How do you get a small protein to hold on to a surface that is partly oily and partly polar? Our target is a cytochrome c from a Gemmatimonadota bacterium, and the site is a stretch of helices and loops where aromatic rings lie among charged groups. Covering a ring frees water, but covering a polar group costs energy unless it gets a new partner.

Here is the target: MKVRPAAGWSVALLLAVTALADGLAAQAAVEPSVPDSVPVARRVGTMSDLMVRLIYPASDAIFYITTRTPTTSAEWTELEGTTMMLAESANLLMMPSRAKGREQWMRDAKLLLDVGEVAYWAAKEKDVAALEALNDQLYQSCVQCHRNFRTGYPRRR

And here is the starting design, a 91-residue minibinder: MTITIKAPSPNEPFDVEIELEDMTVRVIYTTSDDPDDAPYAEVEITAKDGSKASALAYPEKSDDDAPYAEVPIYDPDGELITIRIEFEPED

Co-folded model of the target and the binder:
Amino acid sequence: MKVRPAAGWSVALLLAVTALADGLAAQAAVEPSVPDSVPVARRVGTMSDLMVRLIYPASDAIFYITTRTPTTSAEWTELEGTTMMLAESANLLMMPSRAKGREQWMRDAKLLLDVGEVAYWAAKEKDVAALEALNDQLYQSCVQCHRNFRTGYPRRR
Amino acid sequence: MTITIKAPSPNEPFDVEIELEDMTVRVIYTTSDDPDDAPYAEVEITAKDGSKASALAYPEKSDDDAPYAEVPIYDPDGELITIRIEFEPED
Repeated sequence: MKVRPAAGWSVALLLAVTALADGLAAQAAVEPSVPDSVPVARRVGTMSDLMVRLIYPASDAIFYITTRTPTTSAEWTELEGTTMMLAESANLLMMPSRAKGREQWMRDAKLLLDVGEVAYWAAKEKDVAALEALNDQLYQSCVQCHRNFRTGYPRRR
Repeated sequence: MTITIKAPSPNEPFDVEIELEDMTVRVIYTTSDDPDDAPYAEVEITAKDGSKASALAYPEKSDDDAPYAEVPIYDPDGELITIRIEFEPED
């Protein structure tokens, strides 16, 4: 089917013929006048701010769990919040304004999300052994993303 | 104990593996072209039985000293090992 633009909105009329069963195939994005949606999220801190001020302190609490074990309800509540923030920080990494790739970036950020979520639930259960068992998984989540996306990541044979 | 690594520059990444009698220590120092990405160290200790301990640290700087990074890490047996990265001073 051939379509000829005659006036600005004649293009919209042609699409009524083929709209059956196409689902949401976005072939109608031909209008330059469609306004972009208002972003619901925006970047506040830099990547360094996020890594140094949020992710590193939160991950540090897990790496040292056996020598910095909470001994009070208040300390456990703090660790619960810290591990929650570690998991949520992966969502901050996935924001379009921070992502340095598409599929690989999201896969690598998901590694942090997954380990952070397990840590959060382990902290809720006050399960020190479960937290300690996450050490390698947490470390690998950092290394995997950094190896893929930090330009100064060293190569080793 | 303290293991000191003497590195030529805080701007050059490295990946070294240190074999000790009863463990292996791997130290990865990373940098970035992005001025907003801080350099940092990644440390992993692997004991003979395959058990592991890991930690990270960012470099520290004082007004009067060359930069350095310290990573206090407890090995799988619970003993404190401090990995210290010292950088050559720049002119």

None of these binders has been made or tested; every structure and binding effect is a prediction. The starting design has no reliable bound position, and it serves as the current lead until a mutant beats it.

## Mutant 1: P72L

Versus the current lead, P72L is predicted to bind worse. The binder's Pro72, in strand 7, trades its rigid ring for a flexible leucine. Neither version docks convincingly, so contacts cannot tell us why.

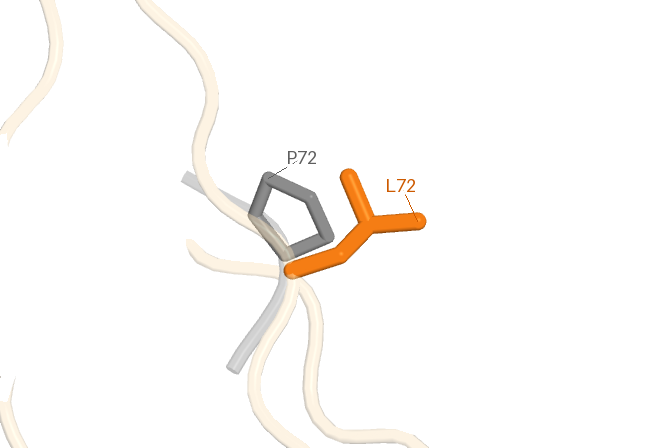
P72L, with the old binder laid onto the new pose, the old side chain gray and the new one orange; target residues, blue in these close-ups, are too distant to appear. Dashes in these pictures mark polar contacts in a single prediction; some don't hold up in repeat predictions, and the text doesn't count them.

## Mutant 2: R26K and A55M

The R26K, A55M mutant's modelled grip is looser than before. Strand 3 keeps its positive charge, and strand 5 gains a long hydrophobic side chain. There is still no dependable interface, and we cannot separate the two effects.

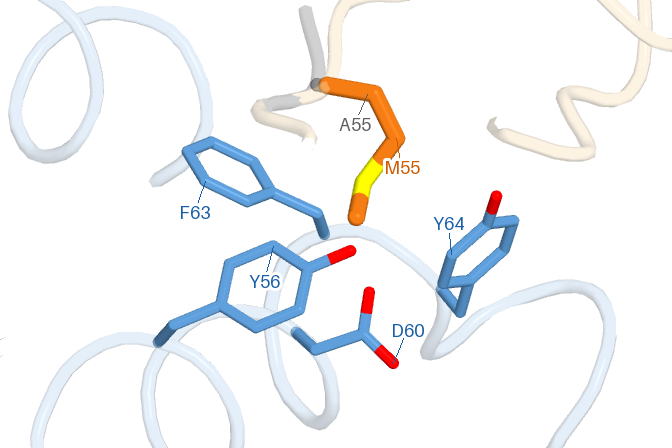
A55M with the target's Tyr56, Asp60, Phe63 and Tyr64.

## Mutant 3: P13A and Y58E

With P13A and Y58E, predicted binding deteriorates relative to the current lead. Both are in binder loops: one removes a backbone restraint, the other swaps an aromatic ring for a negative charge. Without a settled pose, the cause stays open.

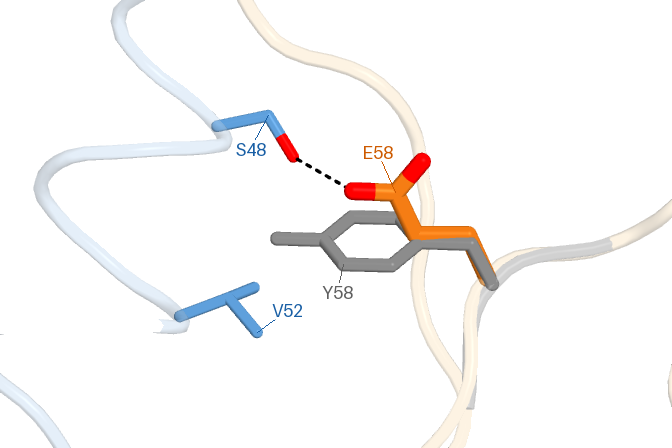
Y58E, with the old binder laid onto the new pose, near the target's Ser48 and Val52.

## Mutant 4: S54A and L56I

The binder bearing S54A and L56I is expected to stick better than the current lead, and a definite pose emerges. In strand 5, Ala54 rests on the target's Tyr139 and hydrogen-bonds through its backbone to Asn135. Ile56 nestles against the target's Tyr56, Phe63 and Tyr139.

Alanine has no hydroxyl to bury, and isoleucine, branched close to the backbone, favors strands. Either could help on this aromatic patch. We carry both forward as the current lead.

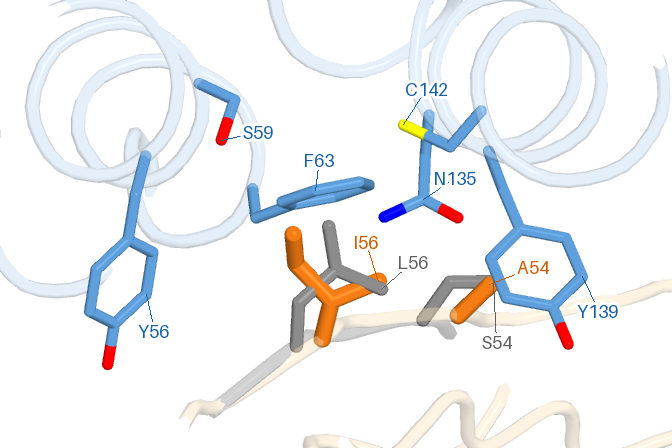
L56I and S54A with the target's Tyr56, Phe63, Asn135 and Tyr139.

## Mutant 5: Y40L and K52Y

Versus the current lead, Y40L with K52Y binds far worse in the prediction. The binder's Tyr40, in strand 4, lies against the target's His146 and Arg150 and hydrogen-bonds to the histidine, while Lys52 in strand 5 only grazes Asp136. The mutant loses its defined pose. Leucine offers neither a flat ring nor a hydroxyl, which makes it the likelier cause, though Tyr52 may contribute.

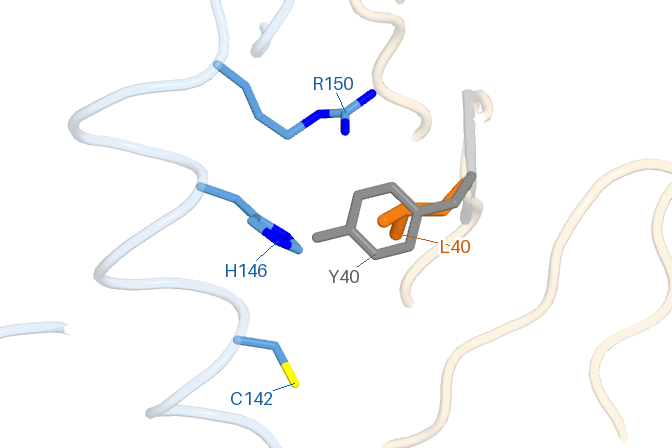
Y40L, laid onto the earlier design's pose, beside the target's Cys142, His146 and Arg150.

## Mutant 6: E42I and A55V

The E42I, A55V mutant's computed grip is far looser than before. Glu42, in binder strand 4, lies against the target's Tyr139 and Tyr153 and hydrogen-bonds to the latter; Ala55 touches Phe63. After the substitutions, docking becomes uncertain. Isoleucine cannot make glutamate's hydrogen bond, and valine's branch may fit awkwardly, but either could be responsible.

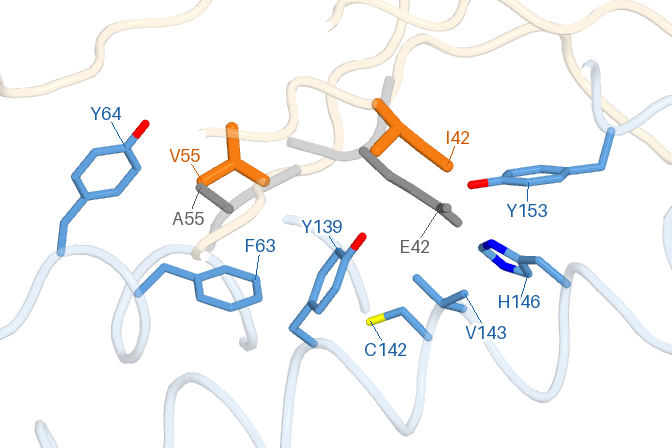
E42I and A55V among the target's Phe63, Tyr64, Tyr139 and Tyr153.

## Mutant 7: P72V

For P72V, predicted binding deteriorates sharply. In the current lead, the binder's Pro72 sits against the target's Tyr64 and makes a backbone hydrogen bond to it. With valine, no reliable pose remains. Leucine also fared worse here, so I infer that proline's ring, which pairs well with aromatics and fixes the backbone, offers something beyond hydrophobic bulk.

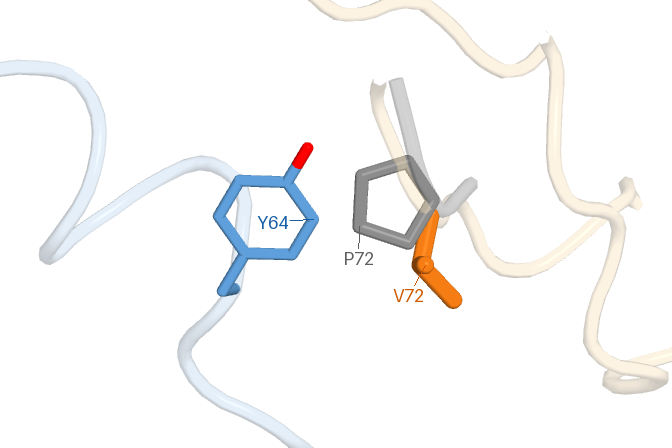
P72V, laid onto the earlier design's pose, next to the target's Tyr64.

## Mutant 8: D34E and A55K

The binder bearing D34E and A55K is predicted to stick far worse than the current lead. Its loop residue Asp34 only brushes the target's Lys100, and Ala55 meets Phe63; the mutant finds no clear placement. Lengthening an acid seems mild, whereas lysine may force a charge onto an aromatic surface. That is a suspicion, since they change together.

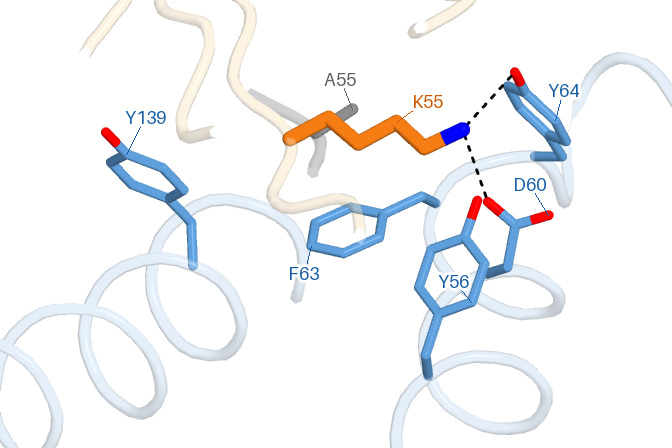
A55K with the target's Tyr56, Asp60, Phe63 and Tyr64.

## Mutant 9: D33A and I56V

Versus the current lead, D33A with I56V is expected to bind about equally well. The binder's Val56 reaches Tyr56, Phe63 and Tyr139 on the target, just as isoleucine does. In the loop, Asp33's faint contact with the target's Thr151 becomes a backbone hydrogen bond from Ala33, and the binder's Pro13 now meets Gly152. Both substitutions look tolerated, unless their effects cancel. We keep neither.

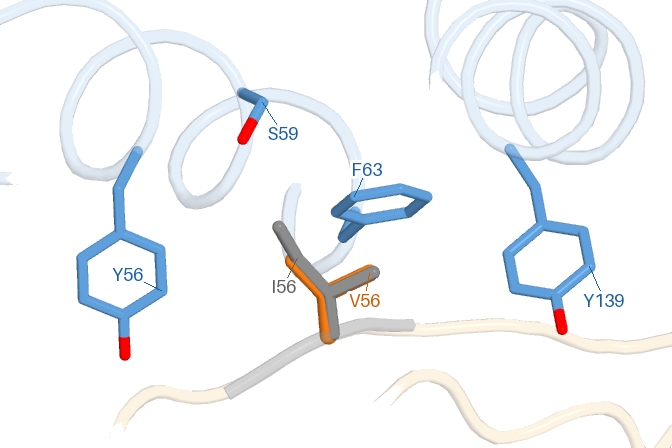
I56V with the target's Tyr56, Phe63 and Tyr139.

## Mutant 10: Y40M and E42I

The Y40M, E42I mutant's modelled grip is looser than before, and its pose is no longer dependable. Strand 4 gives up Tyr40's hydrogen bond to the target's His146 and Glu42's to Tyr153. This face seems to need polar tips as well as packing, although neither position is tested alone.

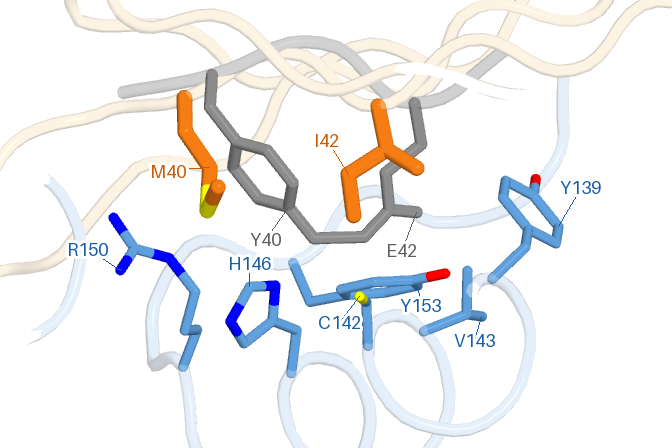
E42I and Y40M with the target's Tyr139, His146, Arg150 and Tyr153.

## Mutant 11: I28M

With I28M, predicted binding improves greatly. Position 28, in binder strand 3, contacts the target's Tyr153 and Pro154 both before and after. Elsewhere, the binder's Ala55 reaches Tyr64 and its Glu60 hydrogen-bonds to the target's Tyr56, while its Thr30 leaves Pro154.

Methionine is longer and more pliable than isoleucine, so it may mold to those rings and let the binder seat better. The contacts alone don't explain so large a gain. This mutant becomes the current lead.

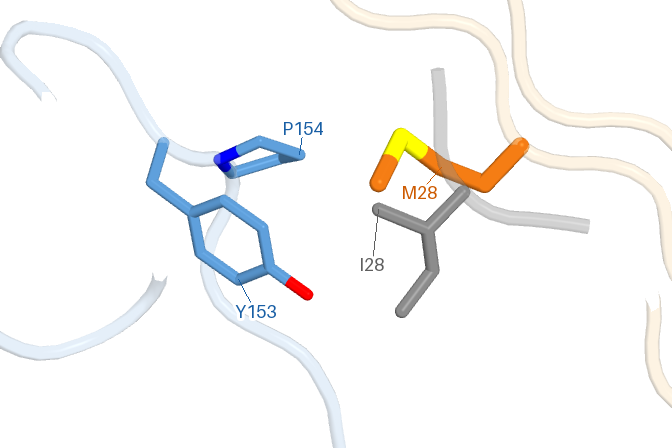
I28M with the target's Tyr153 and Pro154.

## Mutant 12: D36N

The binder bearing D36N sticks far worse than the current lead, by prediction. Asp36, in a binder loop, forms a salt bridge with the target's Arg43, leans on Met47 and shares a backbone-to-backbone hydrogen bond with Ser48. Asn36 merely skims Thr46 and Ser48, and the binder's Glu60 loses its bond to Tyr56. The side chains are nearly the same shape, so the negative charge probably anchors this loop.

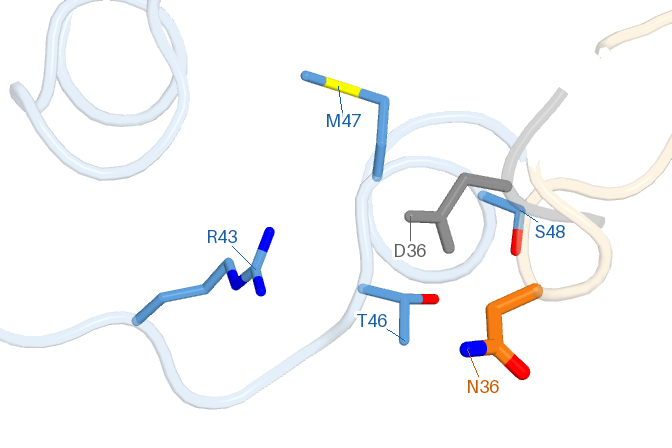
D36N with the target's Arg43, Thr46, Met47 and Ser48.

## Mutant 13: A55F and Y74Q

Versus the current lead, A55F with Y74Q is predicted to bind better. The binder's Phe55 meets the target's Phe63 and Tyr64, as alanine did, but offers them a whole ring. In strand 7, Gln74 keeps tyrosine's contact with the target's Thr67 and gives up Thr66.

Further off, the binder's Asp36 gains a salt bridge to Lys100, its Ala38 reaches Ser48, and its Tyr40 reaches Tyr56. Its Tyr58 leaves Val52, and its Glu60 releases Tyr56.

Mutants with methionine, valine or lysine at 55 all fared worse, so shape may matter more than size. Each had a companion substitution, though, and so does phenylalanine. Both substitutions enter the current lead.

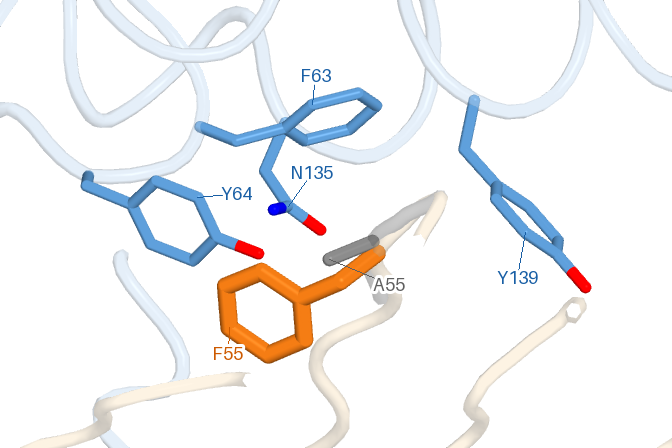
A55F with the target's Phe63, Tyr64, Asn135 and Tyr139.

## Mutant 14: E44K and E70D

The E44K, E70D mutant's computed grip is looser than before. Lys44, in binder strand 4, still lies against the target's Tyr139 but loses glutamate's hydrogen bond to it. Position 70, in strand 7, scarcely reaches Tyr64 either way. The charge reversal is the more plausible cause, though it isn't isolated.

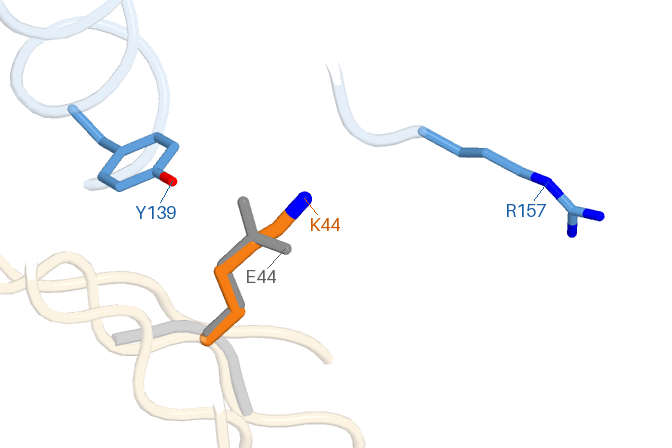
E44K with the target's Tyr139 and Arg157.

## Mutant 15: A53L and E70Y

For A53L with E70Y, predicted binding deteriorates sharply. Leu53, in binder strand 5, only grazes the target's Asn135, like alanine, and Tyr70 holds no lasting contact where glutamate brushed Tyr64. The binder shifts: its Tyr58 picks up Met51 and Val52, but its Ala38 leaves Ser48, and its Tyr40 and Ile56 both leave the target's Tyr56. Added bulk at the margins may be displacing the center.

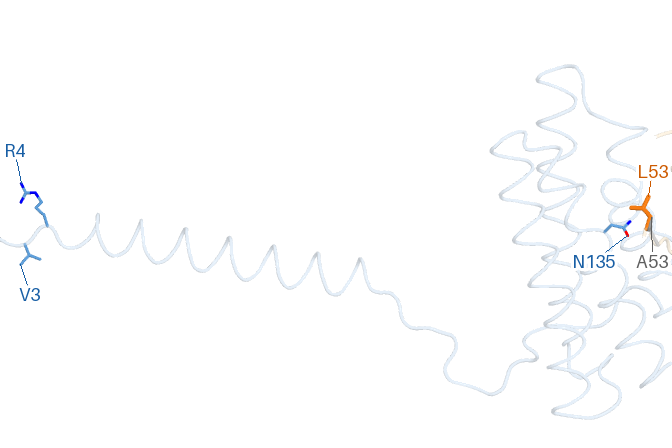
A53L with the target's Val3, Arg4 and Asn135.

## What this target asks of a binder

The best design overall is mutant 13, carrying I28M, S54A, A55F, L56I and Y74Q. It has a well-defined modelled interface and is predicted to bind far better than the start.

Its sequence is: MTITIKAPSPNEPFDVEIELEDMTVRVMYTTSDDPDDAPYAEVEITAKDGSKAAFIAYPEKSDDDAPYAEVPIQDPDGELITIRIEFEPED

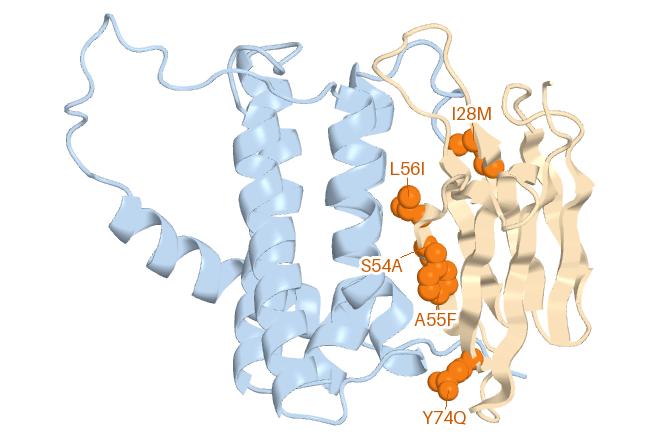
The final complex, target pale blue and binder pale orange, with side chains that differ from the start as orange spheres.

The predictions favor nonpolar cover for the target's rings. That means a small Ala54 on Tyr139, an aromatic Phe55 against Phe63 and Tyr64, and isoleucine, or perhaps valine, at 56 among Tyr56, Phe63, Tyr139 and Cys142. The best-isolated preferences are flexible Met28 on Tyr153 and Pro154, and rigid Pro72 on Tyr64.

Alongside, they favor side chains that both pack and hydrogen-bond: the binder's Tyr40 to His146, Glu42 to Tyr139 and Tyr153, Glu44 to Tyr139, and Tyr58 to Asp60. The evidence there comes from paired substitutions. They also favor an acidic binder loop, with Asp34, Asp36 and Asp37 bridging to the target's Lys100.

What the predictions disfavor is neutralizing Asp36 or replacing Pro72 and, less certainly, making positions 40 and 42 purely hydrophobic, putting lysine at 44 or 55, or adding bulk at 53 and 70.